The target is carbon monoxide dehydrogenase.

Target sequence: MENSTFNGTFTVGISAEKCLSMFSDPMPLSKCIWGLESIERDGADFSCHVRFDISDAGVSYLSTISGKLKIHYTVEGNSLNLQGQGRVAGSKLTFTLNLMVVEKSGITEISWNGSFDFGLLIRSMGKDKIEKVSRSNIDKTISCIKEKMNPGLKN

Starting binder sequence: REELETEPGRELVEKYREIRSSPDAKSRAALELAVKRLEAAIESPDSEAFNEAQAELFALLVQQ

In silico complex, binder last:
Amino acid sequence: MENSTFNGTFTVGISAEKCLSMFSDPMPLSKCIWGLESIERDGADFSCHVRFDISDAGVSYLSTISGKLKIHYTVEGNSLNLQGQGRVAGSKLTFTLNLMVVEKSGITEISWNGSFDFGLLIRSMGKDKIEKVSRSNIDKTISCIKEKMNPGLKN
Amino acid sequence: REELETEPGRELVEKYREIRSSPDAKSRAALELAVKRLEAAIESPDSEAFNEAQAELFALLVQQ
Repeated sequence: MENSTFNGTFTVGISAEKCLSMFSDPMPLSKCIWGLESIERDGADFSCHVRFDISDAGVSYLSTISGKLKIHYTVEGNSLNLQGQGRVAGSKLTFTLNLMVVEKSGITEISWNGSFDFGLLIRSMGKDKIEKVSRSNIDKTISCIKEKMNPGLKN
Repeated sequence: REELETEPGRELVEKYREIRSSPDAKSRAALELAVKRLEAAIESPDSEAFNEAQAELFALLVQQ
């Protein structure tokens, strides 16, 4: 398998409707996305500049990698689909991210899965290093999102 | 070519120049060639050449 896949679930204390509304416009949550330097609307899509901290991956001489991505959002019912493409460190990167938001007994559950084609980065950095960096960024992003969707916990 | 598009490539060249006194001998010639290719590609309208040169230099730096 050439693609790297990640998935998980987490819960938040706001309604599914409000949660879906917050995911449907990435600008409010963009502060949570680890590695995102900038994001702006580009017609029907979003253009992003990214810089990821790779110092934990054990790569000598390099502490970050950077790139540019274009992301297409699709919203259908309680599902969101993001299609991303661009380049990081000169290598093509494509990904698909799916989220499903379901409310159960006053608690909202978010199920997500992502599939990433890292292109030449697999050959240069290796799958283990890329997945370690990716998991770390995902965990930090999810922690931030949970804080914004459970504001009573901070107070 | 937009400066924002070429900035990642310029960052790699700057990183190589910061460490050039340290690289082991087997990688030095390849790094210097890759840097020259990337510098030329930044001035070229050929985006494919730029992306390929950036990826090559990145791969060499990762292997250091």

All structures and binding effects here come from computed models of the complex, not from measurements.

## Candidate 1

The starting binder has no reliable pose, so its contacts are unknown. What happens with L12I/K15Y in helix 1 plus A55P in helix 3?

Prediction: The candidate ranks worse and still finds no dependable placement. Proline may disturb the helix, but no contacts are available to explain the result.

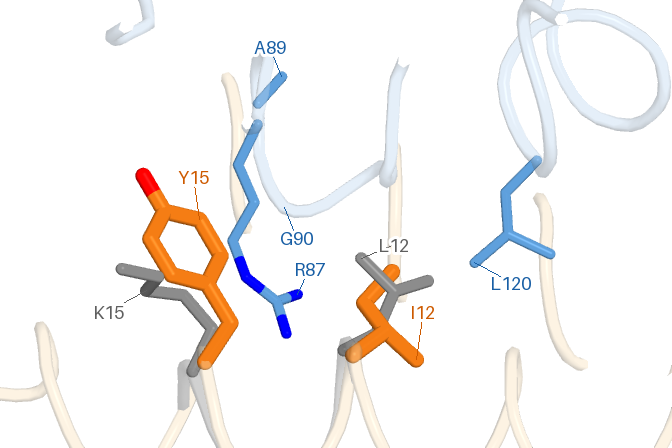
K15Y and L12I near target Arg87, Ala89, Gly90 and Leu120, old binder overlaid on the new pose, with old side chains gray, new ones orange and target residues blue. Throughout, dashed lines are the polar contacts of just the one model drawn; the text goes by what most predictions agree on, which may be fewer bonds.

## Candidate 2

How does K15M fare alone, removing a charge from the same starting sequence?

Prediction: It is predicted to be neutral. The pose stays uncertain, and the parent sequence is unchanged.

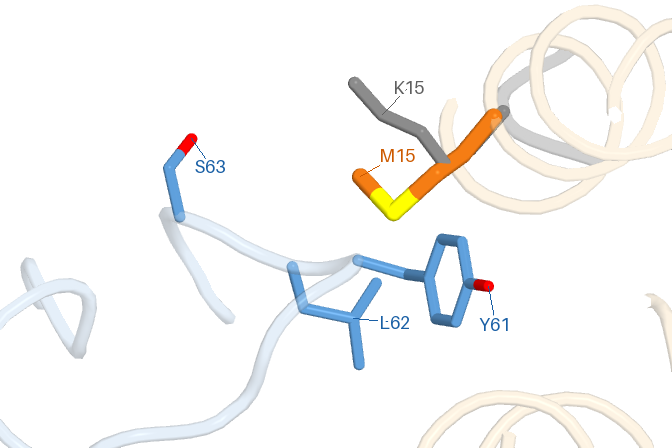
K15M beside target Tyr61, Leu62 and Ser63.

## Candidate 3

Binder Ala25 lies in a loop, with no known partner. What does A25L do?

Prediction: It ranks better and becomes the parent sequence. A pose emerges with Leu25 against target Tyr61, probably because the larger nonpolar side chain can reach the ring.

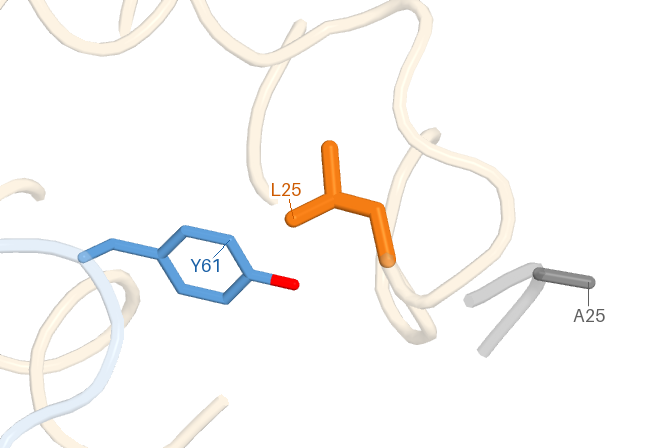
A25L and target Tyr61, old binder overlaid on the new pose.

## Candidate 4

Binder Leu4 touches target His49, Asn51 touches Arg87, and Gln54 lies on Ala89 and Gly90, hydrogen bonding to the Gly90 backbone. What follows from L4F/N51Y/Q54E?

Prediction: A stronger binder is expected, and all three mutations are kept. Tyr51 spans Arg87 and Gly90, Glu54 preserves the glutamine's contacts, and Phe4 has no consistent partner. Binder Glu5 gains a hydrogen bond to His49 and a salt bridge to Lys68. The tyrosine's broad ring may help, but no mutation is isolated.

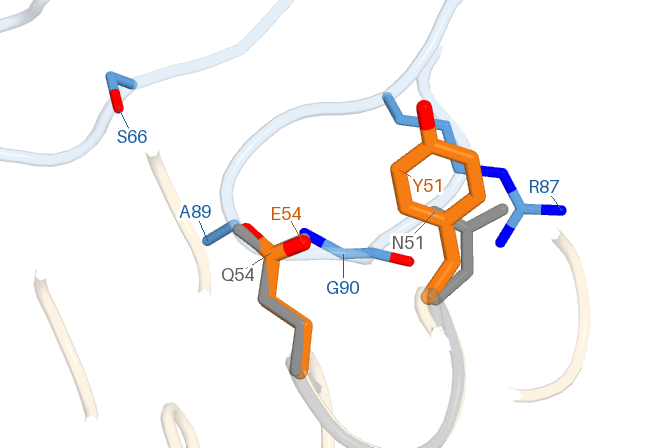
Q54E and N51Y with target Ser66, Arg87, Ala89 and Gly90.

## Candidate 5

In helix 3, binder Glu54 bonds to the target's Gly90 backbone, and binder Leu61 rests on target Leu62. How does E54V/L61I compare?

Prediction: It ranks worse. Both new residues keep their packing, but valine's side chain cannot hydrogen bond, and binder Glu5 loses His49 and Lys68.

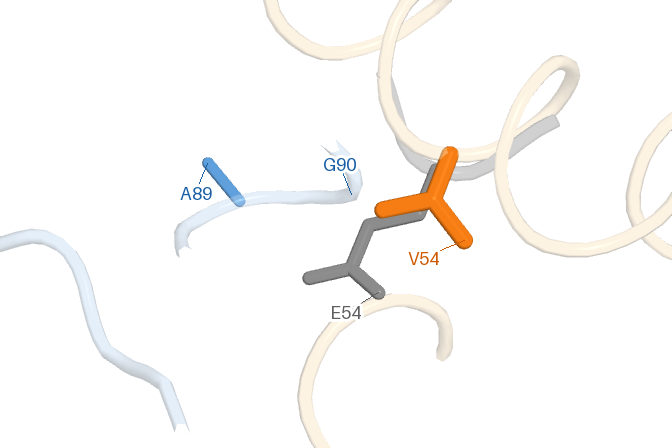
E54V against target Ala89 and Gly90.

## Candidate 6

What about E54V alone, replacing only the binder's partner for Ala89 and Gly90?

Prediction: The mutation is predicted to be deleterious. The Gly90 bond and Glu5's contacts vanish again, although binder Val62 gains target Met125. Position 54 seems to need a polar tip as well as packing.

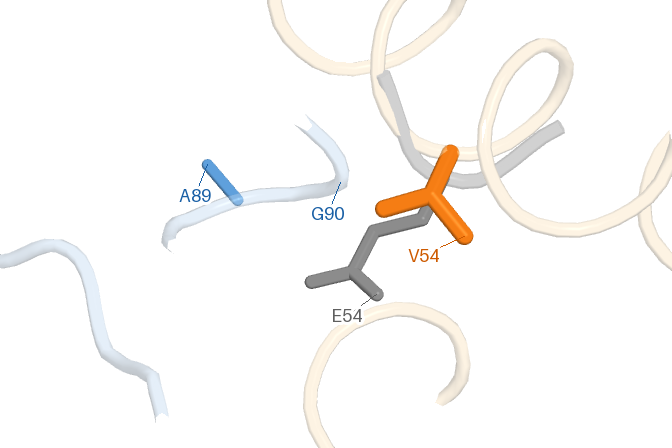
E54V with target Ala89 and Gly90.

## Candidate 7

Binder Glu2, in the opening loop, has no lasting contact, while Pro8 in helix 1 sits on target Ser66. What comes of E2D/P8G?

Prediction: The pair ranks better and is carried forward. Asp2 takes over from Glu5 the hydrogen bond to His49 and the salt bridge to Lys68. Gly8 only grazes Ser66, while binder Phe4 settles onto Glu37, His49 and Ser66. Either mutation could be letting this end sit closer to the target's strands.

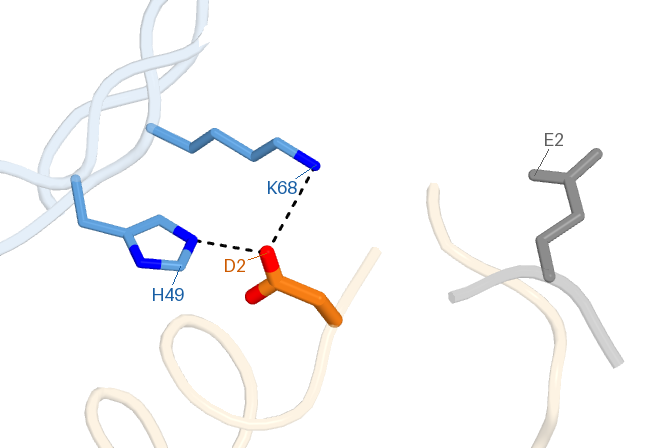
E2D with target His49 and Lys68, old binder overlaid on the new pose.

## Candidate 8

The binder's Arg1 makes no regular contact with the target. Does R1M matter?

Prediction: It is predicted to be beneficial and joins the parent sequence. Met1 has no regular partner either, and binder Val62 loses Ser124, so the contacts do not explain the gain.

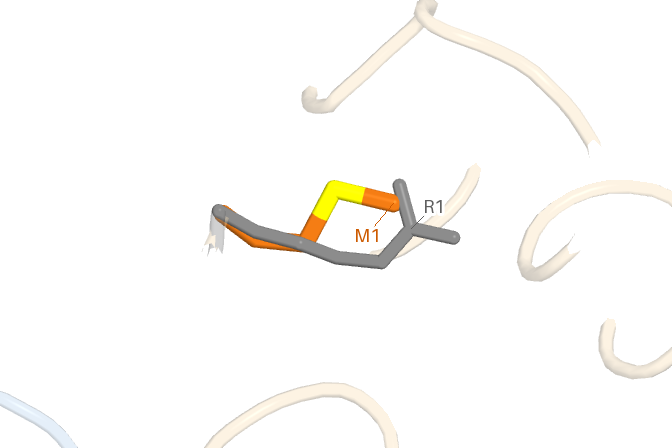
R1M, with no target residue near enough to draw.

## Candidate 9

Binder Glu5 touches target Lys68, Glu54 bonds to Gly90, and Gln64, in the end loop, touches Tyr61. What does E5D/E54V/Q64M bring?

Prediction: A weaker binder is expected. Asp5 forms a salt bridge with Lys68 and Met64 stays on Tyr61, but the Gly90 bond is lost, Asp2 loses His49, and Phe4 shifts. Since E54V ranks worse alone, it is a likely contributor.

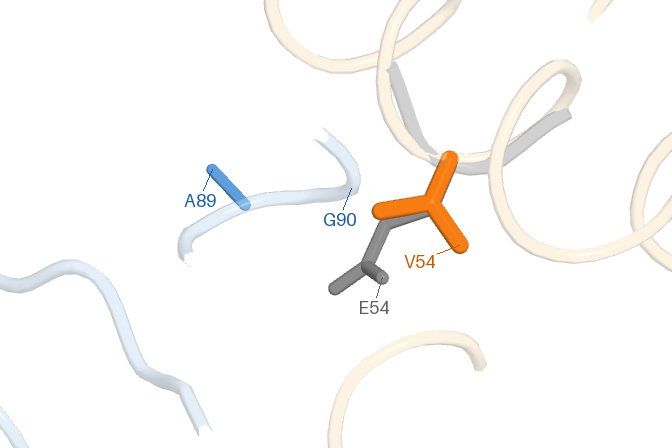
E54V beside target Ala89 and Gly90.

## Candidate 10

Binder Phe4 now covers target Glu37, His49, Val50 and Ser66, while Leu12 just brushes Leu62. What is the effect of F4N/L12V?

Prediction: The candidate ranks far worse. Asn4 offers only a backbone hydrogen bond to Lys68, Val12 loses touch, and Asp2 loses its hydrogen bond and salt bridge. The ring probably held this end in place.

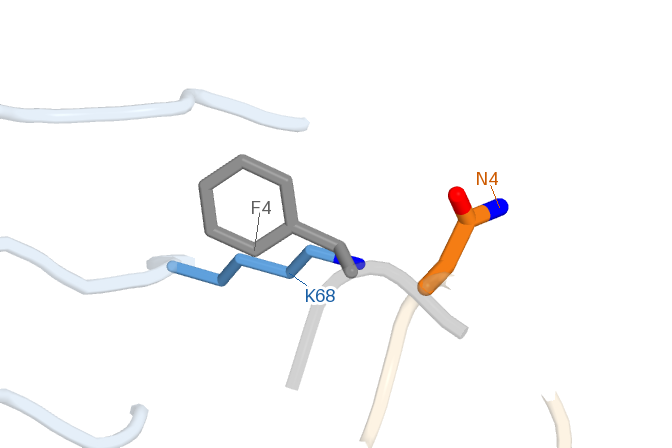
F4N and target Lys68, old binder overlaid on the new pose.

## Candidate 11

Binder Lys15 lies along target Tyr61 and Leu62, bonding to the Tyr61 backbone. Phe58 nestles among Leu62, Ile65, Ala89, Leu121, Ser124 and Met125, and binder Val62 meets Val59 and Met125. How does K15Q/F58G/V62Y fare?

Prediction: It is expected to be a much weaker binder. Gln15 hydrogen bonds to Ser63 and Thr64 instead, and Tyr62 adds Ser124, but Gly58 scarcely reaches Leu62. Emptying that largely hydrophobic pocket is the likeliest cost, though it is not tested alone.

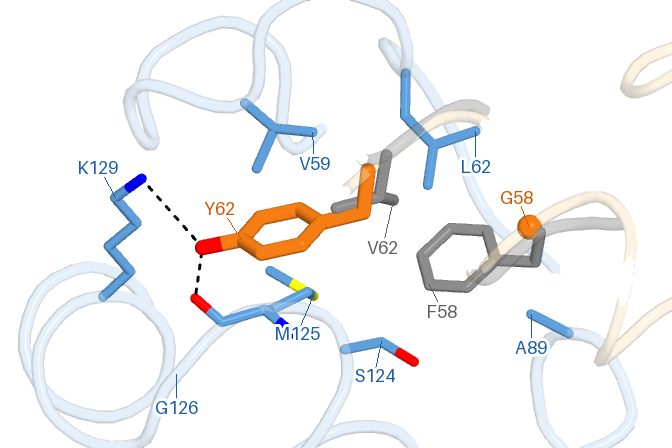
V62Y and F58G among target Val59, Leu62, Ala89, Ser124 and Met125.

## Candidate 12

With binder Glu5 on target Lys68, and Val62 on Val59 and Met125, what does E5A/V62L do?

Prediction: The pair is predicted to be strongly deleterious. Ala5 loses Lys68, Asp2 loses His49, and Phe4 slips off Glu37 and Val50. The new leucine trades Val59 for target Leu62 and Ser124. Either end could be responsible.

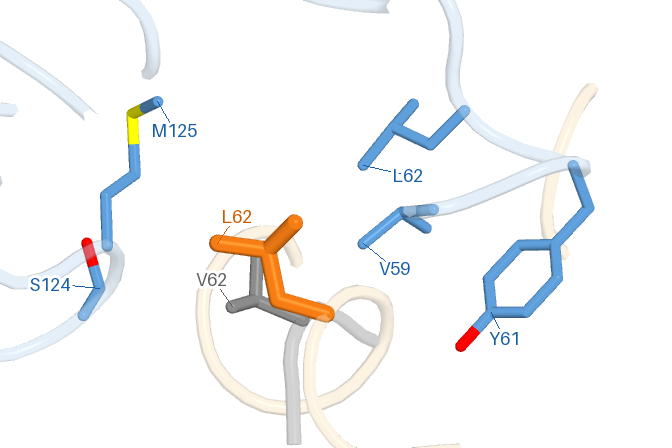
V62L with target Val59, Tyr61, Leu62, Ser124 and Met125.

## Candidate 13

Binder Asp2 holds target His49 and Lys68, Phe4 covers the neighboring strands, and Tyr51 spans Arg87 and Gly90. What results from D2S/F4E/Y51D?

Prediction: It ranks far worse. Glu4 hydrogen bonds to His49 and Asp51 forms a salt bridge with Arg87, but Ser2 has no stable partner. These polar links apparently cannot replace the aromatic packing and Asp2's bonds.

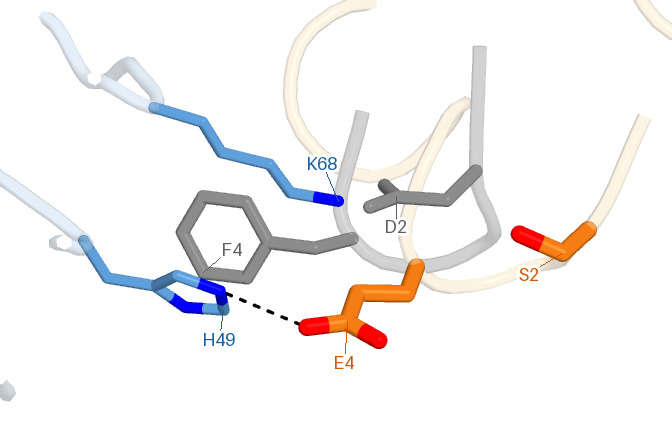
F4E and D2S with target His49 and Lys68, old binder overlaid on the new pose.

## Candidate 14

What if F4E/Y51Q/V62I replaces the binder's rings at the His49 patch and Arg87, along with the valine beside Val59 and Met125?

Prediction: Much weaker binding is expected. Glu4 keeps only His49, Gln51 only Arg87, and Ile62 leaves Met125 for target Leu62 and Ser124. Asp2's bonds also go. Reduced aromatic coverage is again a plausible cause.

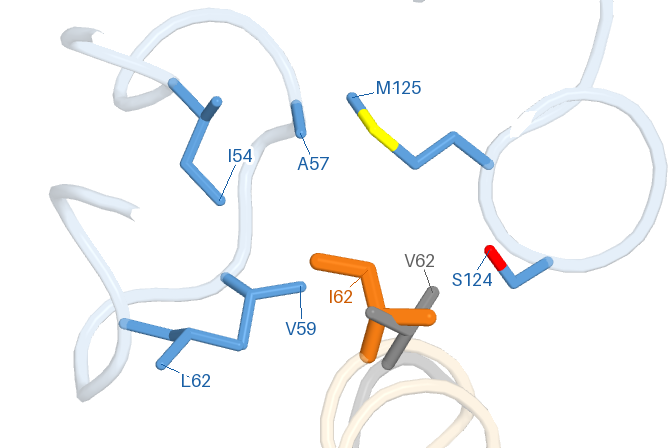
V62I among target Ile54, Ala57, Val59, Leu62, Ser124 and Met125.

## Candidate 15

Binder Val62, late in helix 3, leans on target Val59 and Met125. How does V62P compare?

Prediction: It ranks worse. Pro62 only skims Val59, Ser60 and Ser124, suggesting that proline fills the site poorly and may distort the helix end.

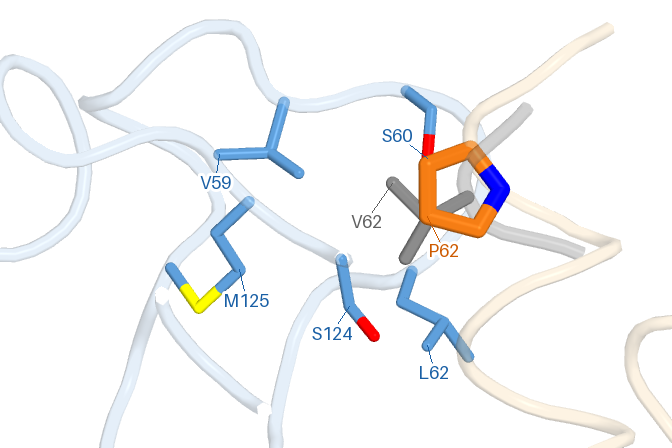
V62P with target Val59, Ser60, Leu62, Ser124 and Met125.

## Candidate 16

In helix 1, binder Phe4 covers the target's His49 patch, Glu5 touches Lys68, and Ile19 touches Tyr61. What does F4H/E5Y/I19S yield?

Prediction: The combination is predicted to be highly deleterious. Ser19 still meets Tyr61, but His4 hardly reaches Lys68, Tyr5 has no firm contact, and Asp2 and Lys15 lose their bonds. A smaller, polar ring may be a poor substitute for phenylalanine.

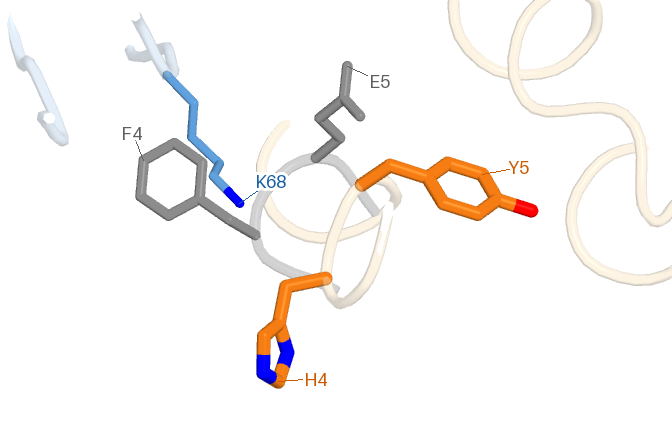
F4H and E5Y near target Lys68, old binder overlaid on the new pose.

## Candidate 17

Binder Phe4 lies across the target's strands, Lys15 bonds to the Tyr61 backbone, and Ala59 grazes Ser124. How does F4T/K15F/A59T do?

Prediction: It ranks far worse. Thr4 hydrogen bonds to Lys68 and Thr59 to Ser124, but Thr4 packs only against His49, and Phe15 keeps its packing without the backbone bond. The losses seem to outweigh the new bonds.

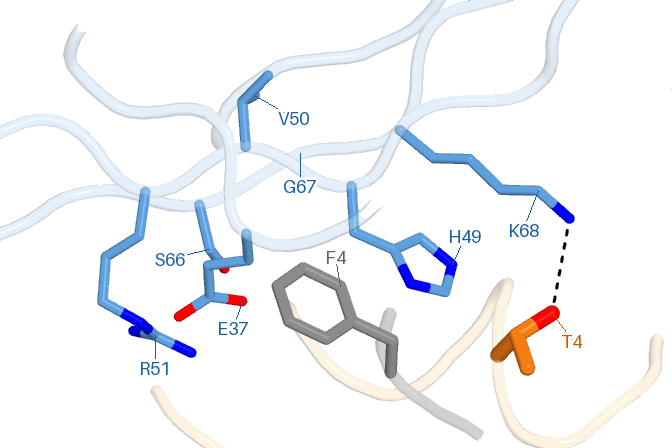
F4T with target Glu37, His49, Val50, Ser66 and Lys68.

## Candidate 18

Binder Glu5 rests on target Lys68, and Ser22, in a loop, lightly touches Tyr61. What is the effect of E5F/S22L?

Prediction: A far weaker binder is expected. Leu22 packs against Tyr61, but Phe5 finds no steady partner, Asp2 loses its bonds, and Phe4 leaves Glu37. Removing an acid near Lys68 may unsettle this end.

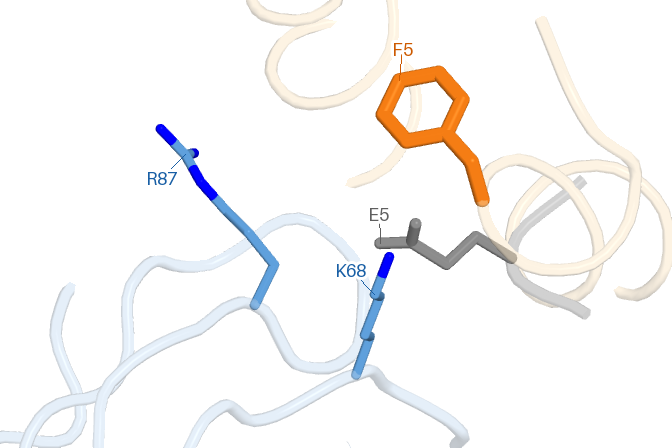
E5F with target Lys68 and Arg87.

## What the predictions favor

The best design is candidate 8, carrying R1M/E2D/L4F/P8G/A25L/N51Y/Q54E. It ranks far better than the start, with a confidently modelled interface.

Final binder sequence: MDEFETEGGRELVEKYREIRSSPDLKSRAALELAVKRLEAAIESPDSEAFYEAEAELFALLVQQ

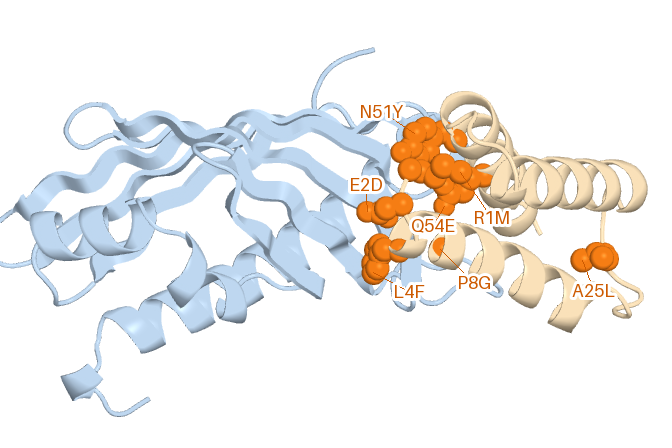
The final complex, target pale blue and binder pale orange, with side chains that differ from the start as orange spheres.

At the target's His49 and Lys68, the predictions favor binder Phe4 flanked by acidic Asp2 and Glu5. Along the Tyr61 loop, binder Lys15 supplies a backbone hydrogen bond, while Ile19, Leu61 and Gln64 add packing. Leu25's early contact does not persist.

In binder helix 3, the models favor aromatic Tyr51 over Arg87 and Gly90, a polar residue at 54 bonding to the Gly90 backbone, bulky Phe58 in the hydrophobic pocket, and compact Val62 against Val59 and Met125. Binder Glu11 and Glu48 form salt bridges with Arg51 and Arg87, though neither is varied.

The clearest mutations to avoid are E54V and V62P, each ranking worse alone. Replacing the rings at 4, 51 or 58, removing the acids at 2 or 5, or enlarging Val62 also looks unfavorable, but that evidence comes only from combined mutations.